Mutating a nanobody against an ImmA/IrrE family metallo-endopeptidase

Target, from Eubacteriales: MRIPEKVKVLYKEYRISEQVNLHDEKGELFGQIHYLPQEIVLNADAAEEQKKATLVHEIVHALDEMYNIGLKEKQVEKLGTALYMLQKDNPGLFSE

Starting nanobody, numbered sequentially rather than by an antibody scheme: DVQLVESGGGLVNPGGSLRLSCAASGRVFFLATMGWFRQAPGKEREFVVAIAGNRPRGDAVSLEGRFTISRDNAKNTVYLQINSLRPEDTAVYYCASSLFGARRLRVGEDDFDYWGQGTLVTVSS

The predicted pose of the binder on its target:
Amino acid sequence: MRIPEKVKVLYKEYRISEQVNLHDEKGELFGQIHYLPQEIVLNADAAEEQKKATLVHEIVHALDEMYNIGLKEKQVEKLGTALYMLQKDNPGLFSE
Amino acid sequence: DVQLVESGGGLVNPGGSLRLSCAASGRVFFLATMGWFRQAPGKEREFVVAIAGNRPRGDAVSLEGRFTISRDNAKNTVYLQINSLRPEDTAVYYCASSLFGARRLRVGEDDFDYWGQGTLVTVSS
């Protein structure tokens, strides 16, 4: 999997960027999604495979938002990890 | 099927050093947040230190930098180096893991889903 510059989730487009020293008031983050500006930010200091898995995590949040699923954060953690491993084990699954 | 197996505990003199190991299973170890907790007799289990990816977190202030976490992804193993041991460090030390990618580098017990059996460290008085 490559980290694209943007991802389209239904009819919304999220810009993907990397930021060194990614933090909020509660501490360091691997990633963040901002729904209104449609941004996904990844921690540039993380290992490349960690950034890819974190991107899938934030995409699951975007899907949850768009489809009003009602996922808890622990469910997003588990589903995001599972989907990352699924695409890693099946590189052609979502493409021709 | 996550398994965490601690080793390296034992009896040690004050001022000494000890290295604990935690062998982990699973293909997602590289995403894991690995942590060390300890429980002294009659006390609640407390956080010692954690590492998420290659980024350690959480020891420095309360334990004066005496506890250092590291990991070896090739061996699926995390280590706890304990230096300048004191009698109050006597406790059962637990390895803990969250194998699922998290947005935040967290250190609470609720952030860890899997726990080892513990290894006893006794610092003689």

Every structure and binding outcome here came from computation, not experiment.

The first design was R55->K, in CDR2, where the arginine formed a salt bridge with target E28. Its predicted association was on par with that of the running best, the starting nanobody. Lysine bridged target E28 and D45, so either positive side chain seemed to suit these acidic loops. It was not kept.

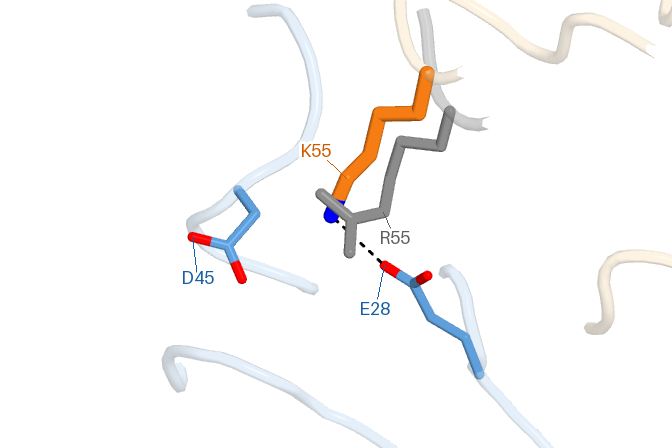
R55->K near target E28 and D45, with the old side chain gray, the new one orange and target residues blue. Only one of the repeated predictions is pictured each time, with dashes for its possible hydrogen bonds; the description keeps to bonds found in a majority of the models.

L105->I changed a CDR3 leucine that lay against target E28 and F30 and made a backbone hydrogen bond to E28. The modelled interface was about as good as the running best's. Isoleucine preserved those contacts and added target L29, while binder A52 lost target F30, apparently an even trade. It was set aside.

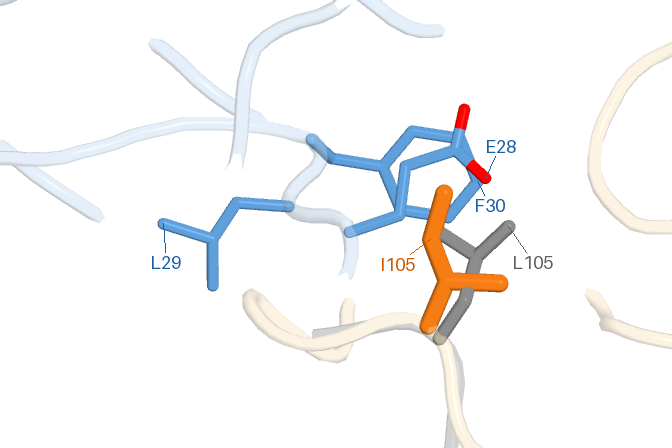
L105->I beside target E28, L29 and F30.

R104->I replaced a CDR3 arginine that bridged target D24 and touched K26 and L29. We expected binding on par with the running best's. Isoleucine lay along target E28, L29 and F30, bonding to the E28 backbone, and binder F100 moved from target E77, K78 and T81 to F30 and Q50. The rearrangement may have offset the lost salt bridge. The running best stood.

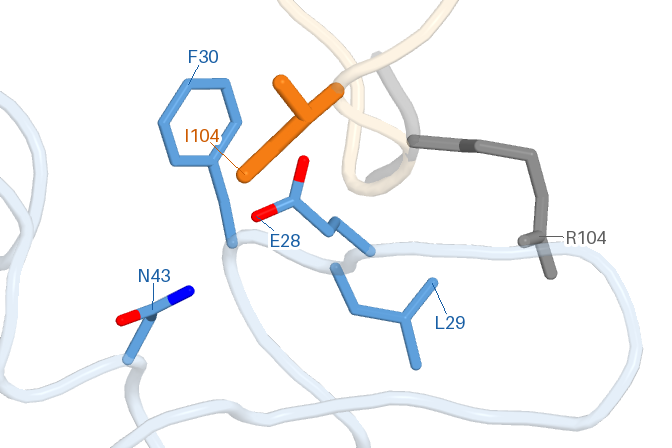
R104->I with target E28, L29, F30 and N43, the old binder superimposed on the new pose.

R103->E reversed a charge in CDR3. The arginine bridged target E58, touched H57, hydrogen-bonded to H61 and paired backbones with target F30. Predicted binding was essentially unaffected. Glutamate sat near the like charges of target E58 and E73 but kept the backbone bond, and binder D111 gained a hydrogen bond with target K74. The salt bridge therefore looked dispensable, though the mutation was not adopted.

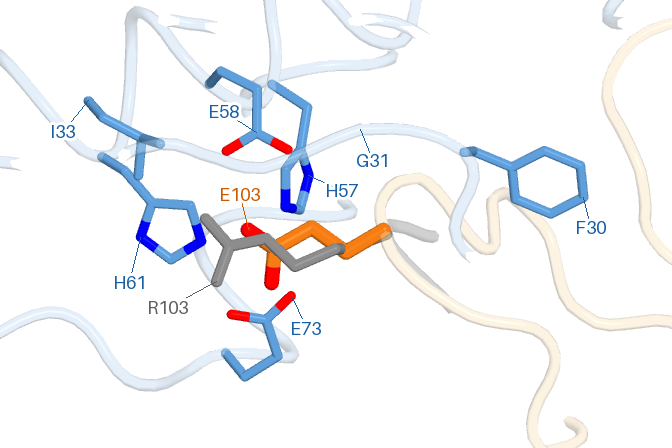
R103->E among target F30, G31, I33, H57, E58, H61 and E73.

V28->L enlarged a CDR1 residue resting on target T81 and M85. The mutant was predicted to bind much as the running best did. Leucine touched the same helix residues, so the extra carbon seemed to add little. Valine stayed.

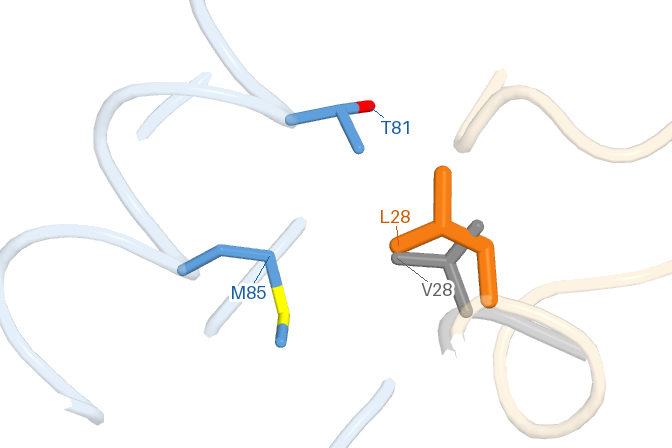
V28->L against target T81 and M85.

V28->L/F30->S/L105->I combined two earlier mutations with a change at CDR1 F30, whose ring contacted target E49, Y84 and M85. Modelled association was level with the running best's. Serine found no steady partner, binder L31 left target A53, L28 held only target M85, and I105 lacked the backbone bond to target E28. The contacts did not explain why these losses cost so little. Nothing was carried forward.

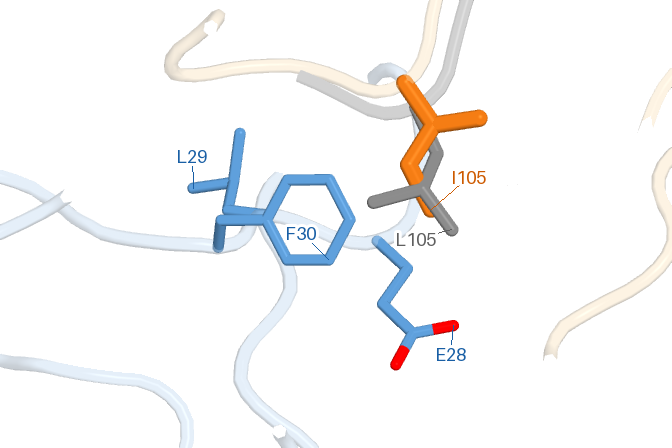
L105->I beside target E28, L29 and F30.

F30->Y/G53->S/R104->N altered that same ring, a CDR2 glycine grazing target Q50, and the arginine bridging target D24. The predicted interface was worse than the running best's. No reliable pose emerged, so the loss could not be traced to any contact or mutation, and the design was dropped.

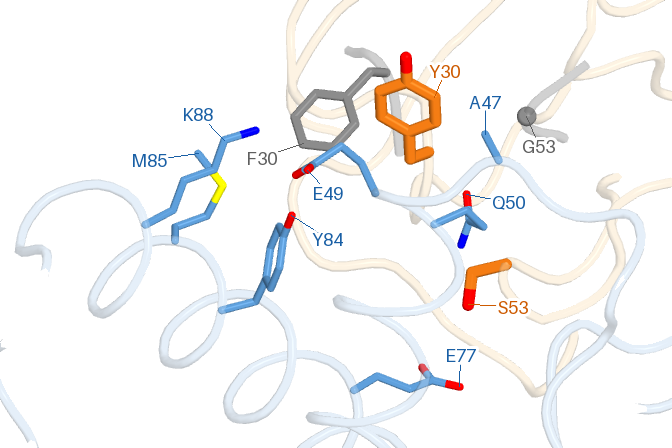
F30->Y and G53->S with target A47, E49, Q50, E77, Y84, M85 and K88.

R27->W/G101->V/G108->E changed a CDR1 arginine bridging target D89, a CDR3 glycine whose backbone bonded to target T81, and a CDR3 glycine without steady contacts. We expected stronger binding than the running best's. Valine kept the T81 bond and reached target A53, binder R55 gained target F30, and neither W27 nor E108 held a partner. Nonpolar packing by valine was a plausible cause, though this design did not isolate it. The triple mutant became the running best.

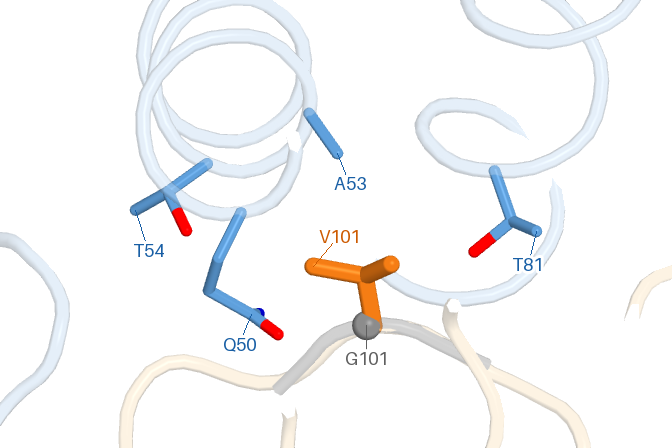
G101->V among target Q50, A53, T54 and T81.

N54->W/A102->S/R103->L changed a CDR2 asparagine hydrogen-bonded to the target backbone at D45 and A47, a CDR3 alanine touching target E77, and the arginine bridging target E58. Predicted binding suffered greatly, and the design was discarded. The pose was too uncertain to read, although replacing two hydrogen-bonding side chains with hydrophobic ones could have contributed.

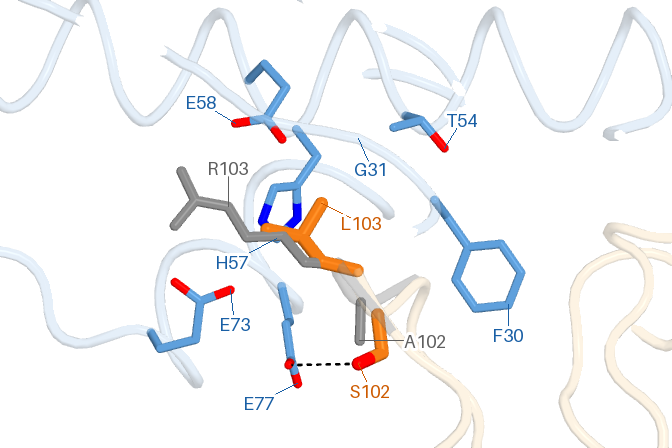
R103->L and A102->S with target F30, G31, T54, H57, E58, E73 and E77.

R103->M, on its own, replaced the arginine bonded to target E58 and H61. The mutant was predicted to bind less avidly than the running best and was not kept. Methionine retained the backbone bond to target F30 and leaned on T54 and H57, while binder A102 lost target E77. Since glutamate had been tolerated, this site probably preferred polarity without requiring positive charge.

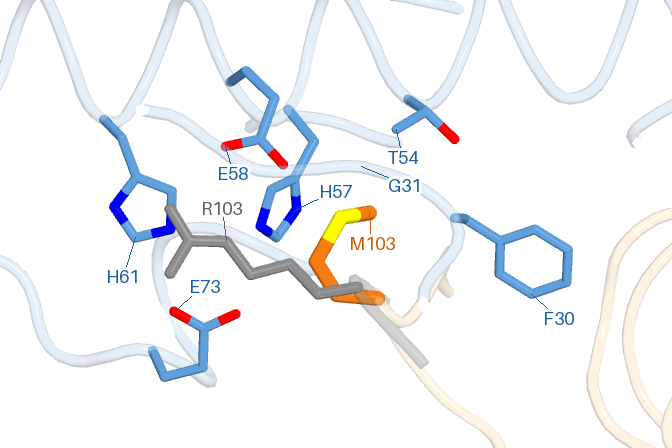
R103->M among target F30, G31, T54, H57, E58, H61 and E73.

G53->R put a long side chain where glycine only brushed target Q50. Its computed association was disfavored relative to the running best. Arginine found no steady partner, while binder A52 lost target F30 and binder N54 lost its packing against target A47. The added bulk likely disturbed CDR2, and glycine stayed.

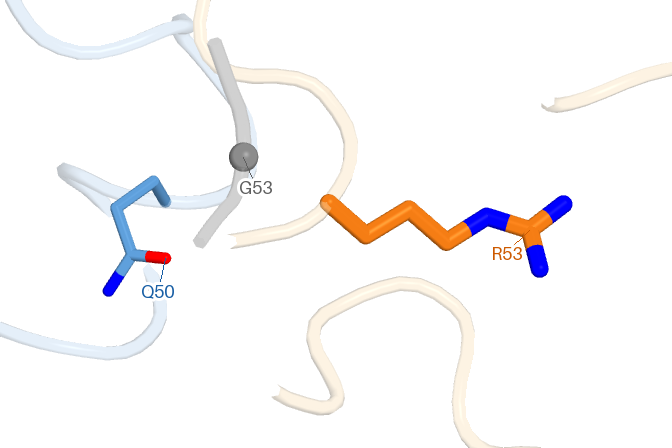
G53->R near target Q50.

R55->Q/R103->E/R104->T removed three arginines, which bridged target E28, E58 and D24 respectively. The modelled interface was worse than the running best's. Q55 bonded to the target D45 backbone, E103 faced target E58 and E73, and T104 made only glancing contact. Binder R106 also lost its bridge to target E77. Shedding so much positive charge probably suited this acidic surface poorly, and the design was dropped.

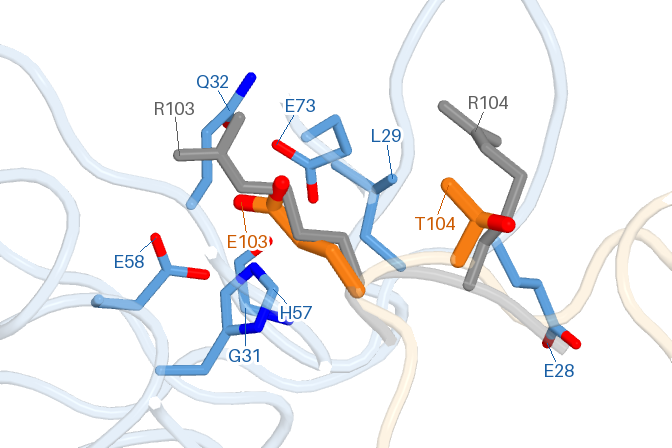
R103->E and R104->T with target E28, L29, G31, Q32, H57, E58 and E73.

A102->G removed the methyl group that touched target E77. We expected this variant to bind more strongly than the running best. Glycine only grazed target F30, H57 and E77, but binder L105 gained contact with target F30. Less bulk or a freer backbone may have let CDR3 settle. This became the running best.

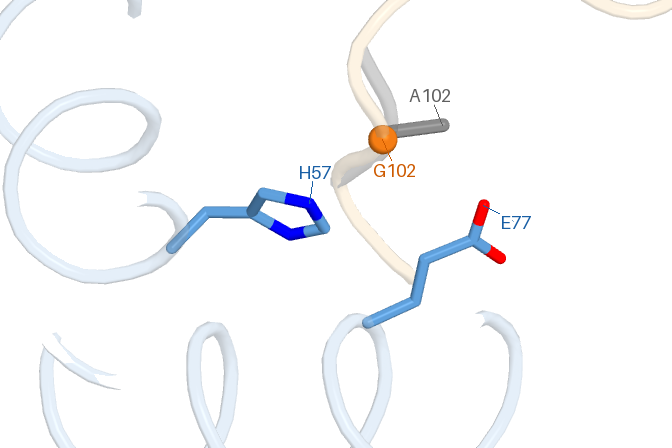
A102->G near target H57 and E77.

R55->H/F100->W/G102->E changed the arginine spanning target E28, F30, D45 and A46, a CDR3 ring lying on target E77, K78 and T81, and the new glycine. Predicted binding fell sharply. Tryptophan kept the ring's contacts, but histidine touched only target D45, and binder N54 lost its hydrogen bonds to the target backbone. E102 brought an acid near target E77. Both the loosened CDR2 and that charge were plausible causes, and none of the three was kept.

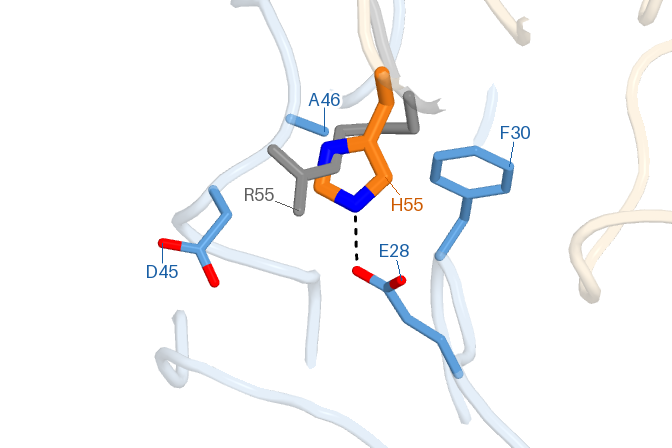
R55->H with target E28, F30, D45 and A46.

N54->Q/R55->G changed both CDR2 residues holding the target loop from D45 to A47. The mutant was predicted to bind less tightly than the running best. Glutamine bonded to target A47 and Q50, glycine gave up the bridge to target E28, and binder R106 lost target E77. The new bonds apparently did not make up for the old grip, so the running best stood.

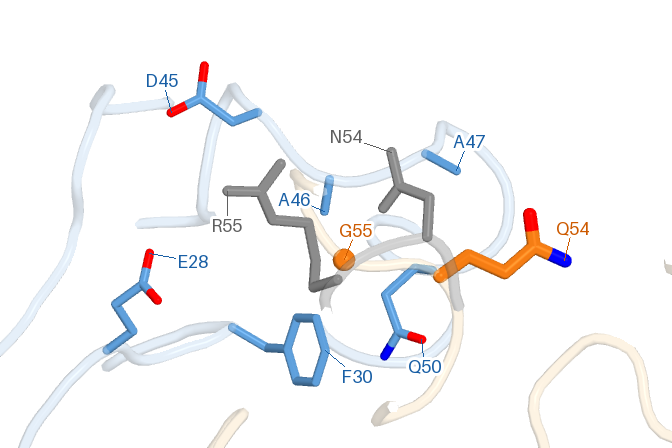
N54->Q and R55->G with target E28, F30, D45, A46, A47 and Q50.

R55->K/R103->V/R106->F replaced the arginines bridging target E28, E58 and E77, the last also lying near the like charge of target K74. Predicted association was strongly disfavored relative to the running best. Lysine kept the E28 bridge, valine touched target H57 without bridging E58, and phenylalanine scarcely met the target. Lysine alone had been tolerated earlier, which cast suspicion on the two hydrophobic replacements. The design was discarded.

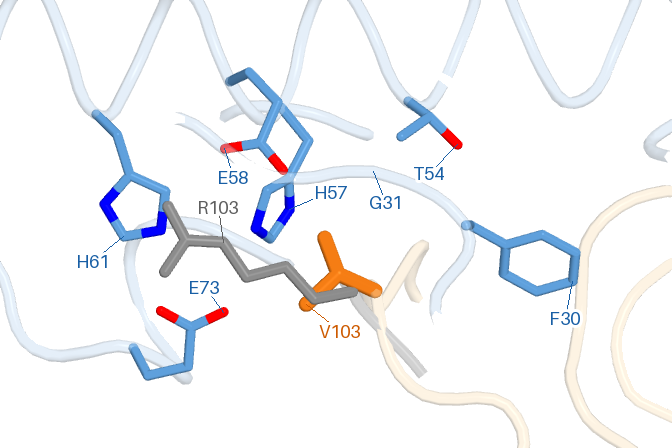
R103->V among target F30, G31, T54, H57, E58, H61 and E73.

F29->L/N54->D changed a CDR1 ring then resting on target T81, Y84 and M85, and the asparagine bonded to the target D45 and A47 backbone. The computed interface was worse than the running best's. Leucine made no steady contact, and aspartate only skimmed target A47. Aspartate lacks the amide that donates hydrogen bonds, which could explain part of the loss. Neither mutation was kept.

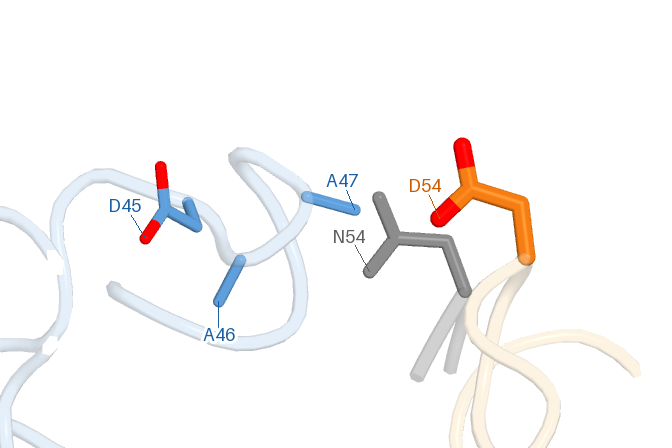
N54->D beside target D45, A46 and A47.

L99->P/R103->S changed a CDR3 leucine that grazed target T81 and the arginine bridging target E58. We expected stronger binding than the running best's. Serine paired backbones with target F30 and G31 and hydrogen-bonded to H57 and E58, while proline still only grazed T81. Binder V28 and F30 replaced F29 against target M85, and binder D113 bridged target K74. A small polar residue may have fitted more closely, and proline may have stiffened the loop, but their effects were not separated. This became the running best.

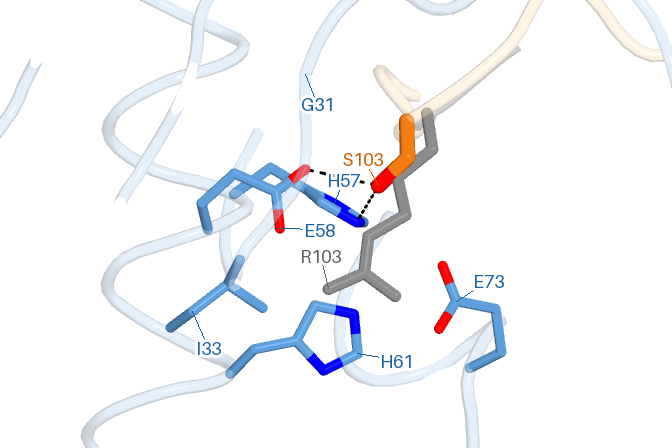
R103->S among target G31, I33, H57, E58, H61 and E73.

V101->A trimmed the valine that touched target A53 and bonded through its backbone to target H57 and T81. Predicted binding suffered. Alanine kept both hydrogen bonds but no longer reached A53, which supported a packing role for the valine side chain. Valine stayed.

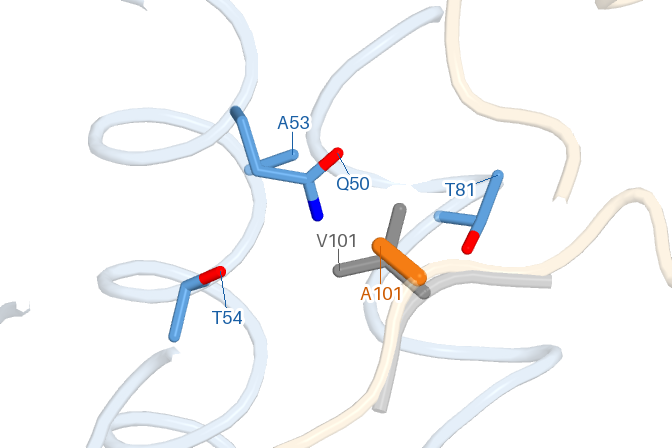
V101->A among target Q50, A53, T54 and T81.

The best design overall carried R27->W/L99->P/G101->V/A102->G/R103->S/G108->E. It had a confidently modelled interface and was predicted to bind far better than the starting nanobody.

Final sequence: DVQLVESGGGLVNPGGSLRLSCAASGWVFFLATMGWFRQAPGKEREFVVAIAGNRPRGDAVSLEGRFTISRDNAKNTVYLQINSLRPEDTAVYYCASSPFVGSRLRVEEDDFDYWGQGTLVTVSS

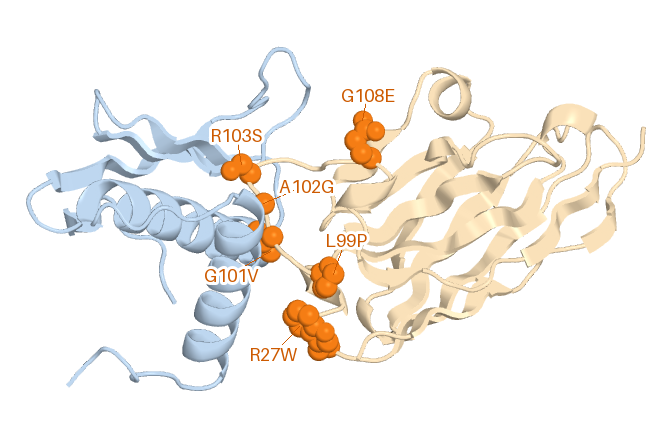
The final complex, with the target pale blue, the binder pale orange and side chains that differ from the start as orange spheres.

For this target, the predictions favored a compact stretch of CDR3: valine at 101 to reach target A53, glycine at 102, and a polar residue at 103 that paired with the target backbone. Serine there, which arrived with P99, also bonded to target H57 and E58. Around this stretch, binder F100 lay on target E77, K78 and T81, while R104, R106 and D113 bridged target D24, E77 and K74, although the D24 bridge was replaceable.

In CDR2, the predictions favored glycine at 53, asparagine at 54 for the target D45 and A47 backbone, and arginine or lysine at 55 for target E28. CDR1 supplied hydrophobic contacts around target Y84 and M85 and tolerated some change. The predictions argued against a long side chain at 53, trimming V101 and a hydrophobic residue at 103. On evidence from combined mutations only, they also argued against replacing N54 or removing several positive charges at once.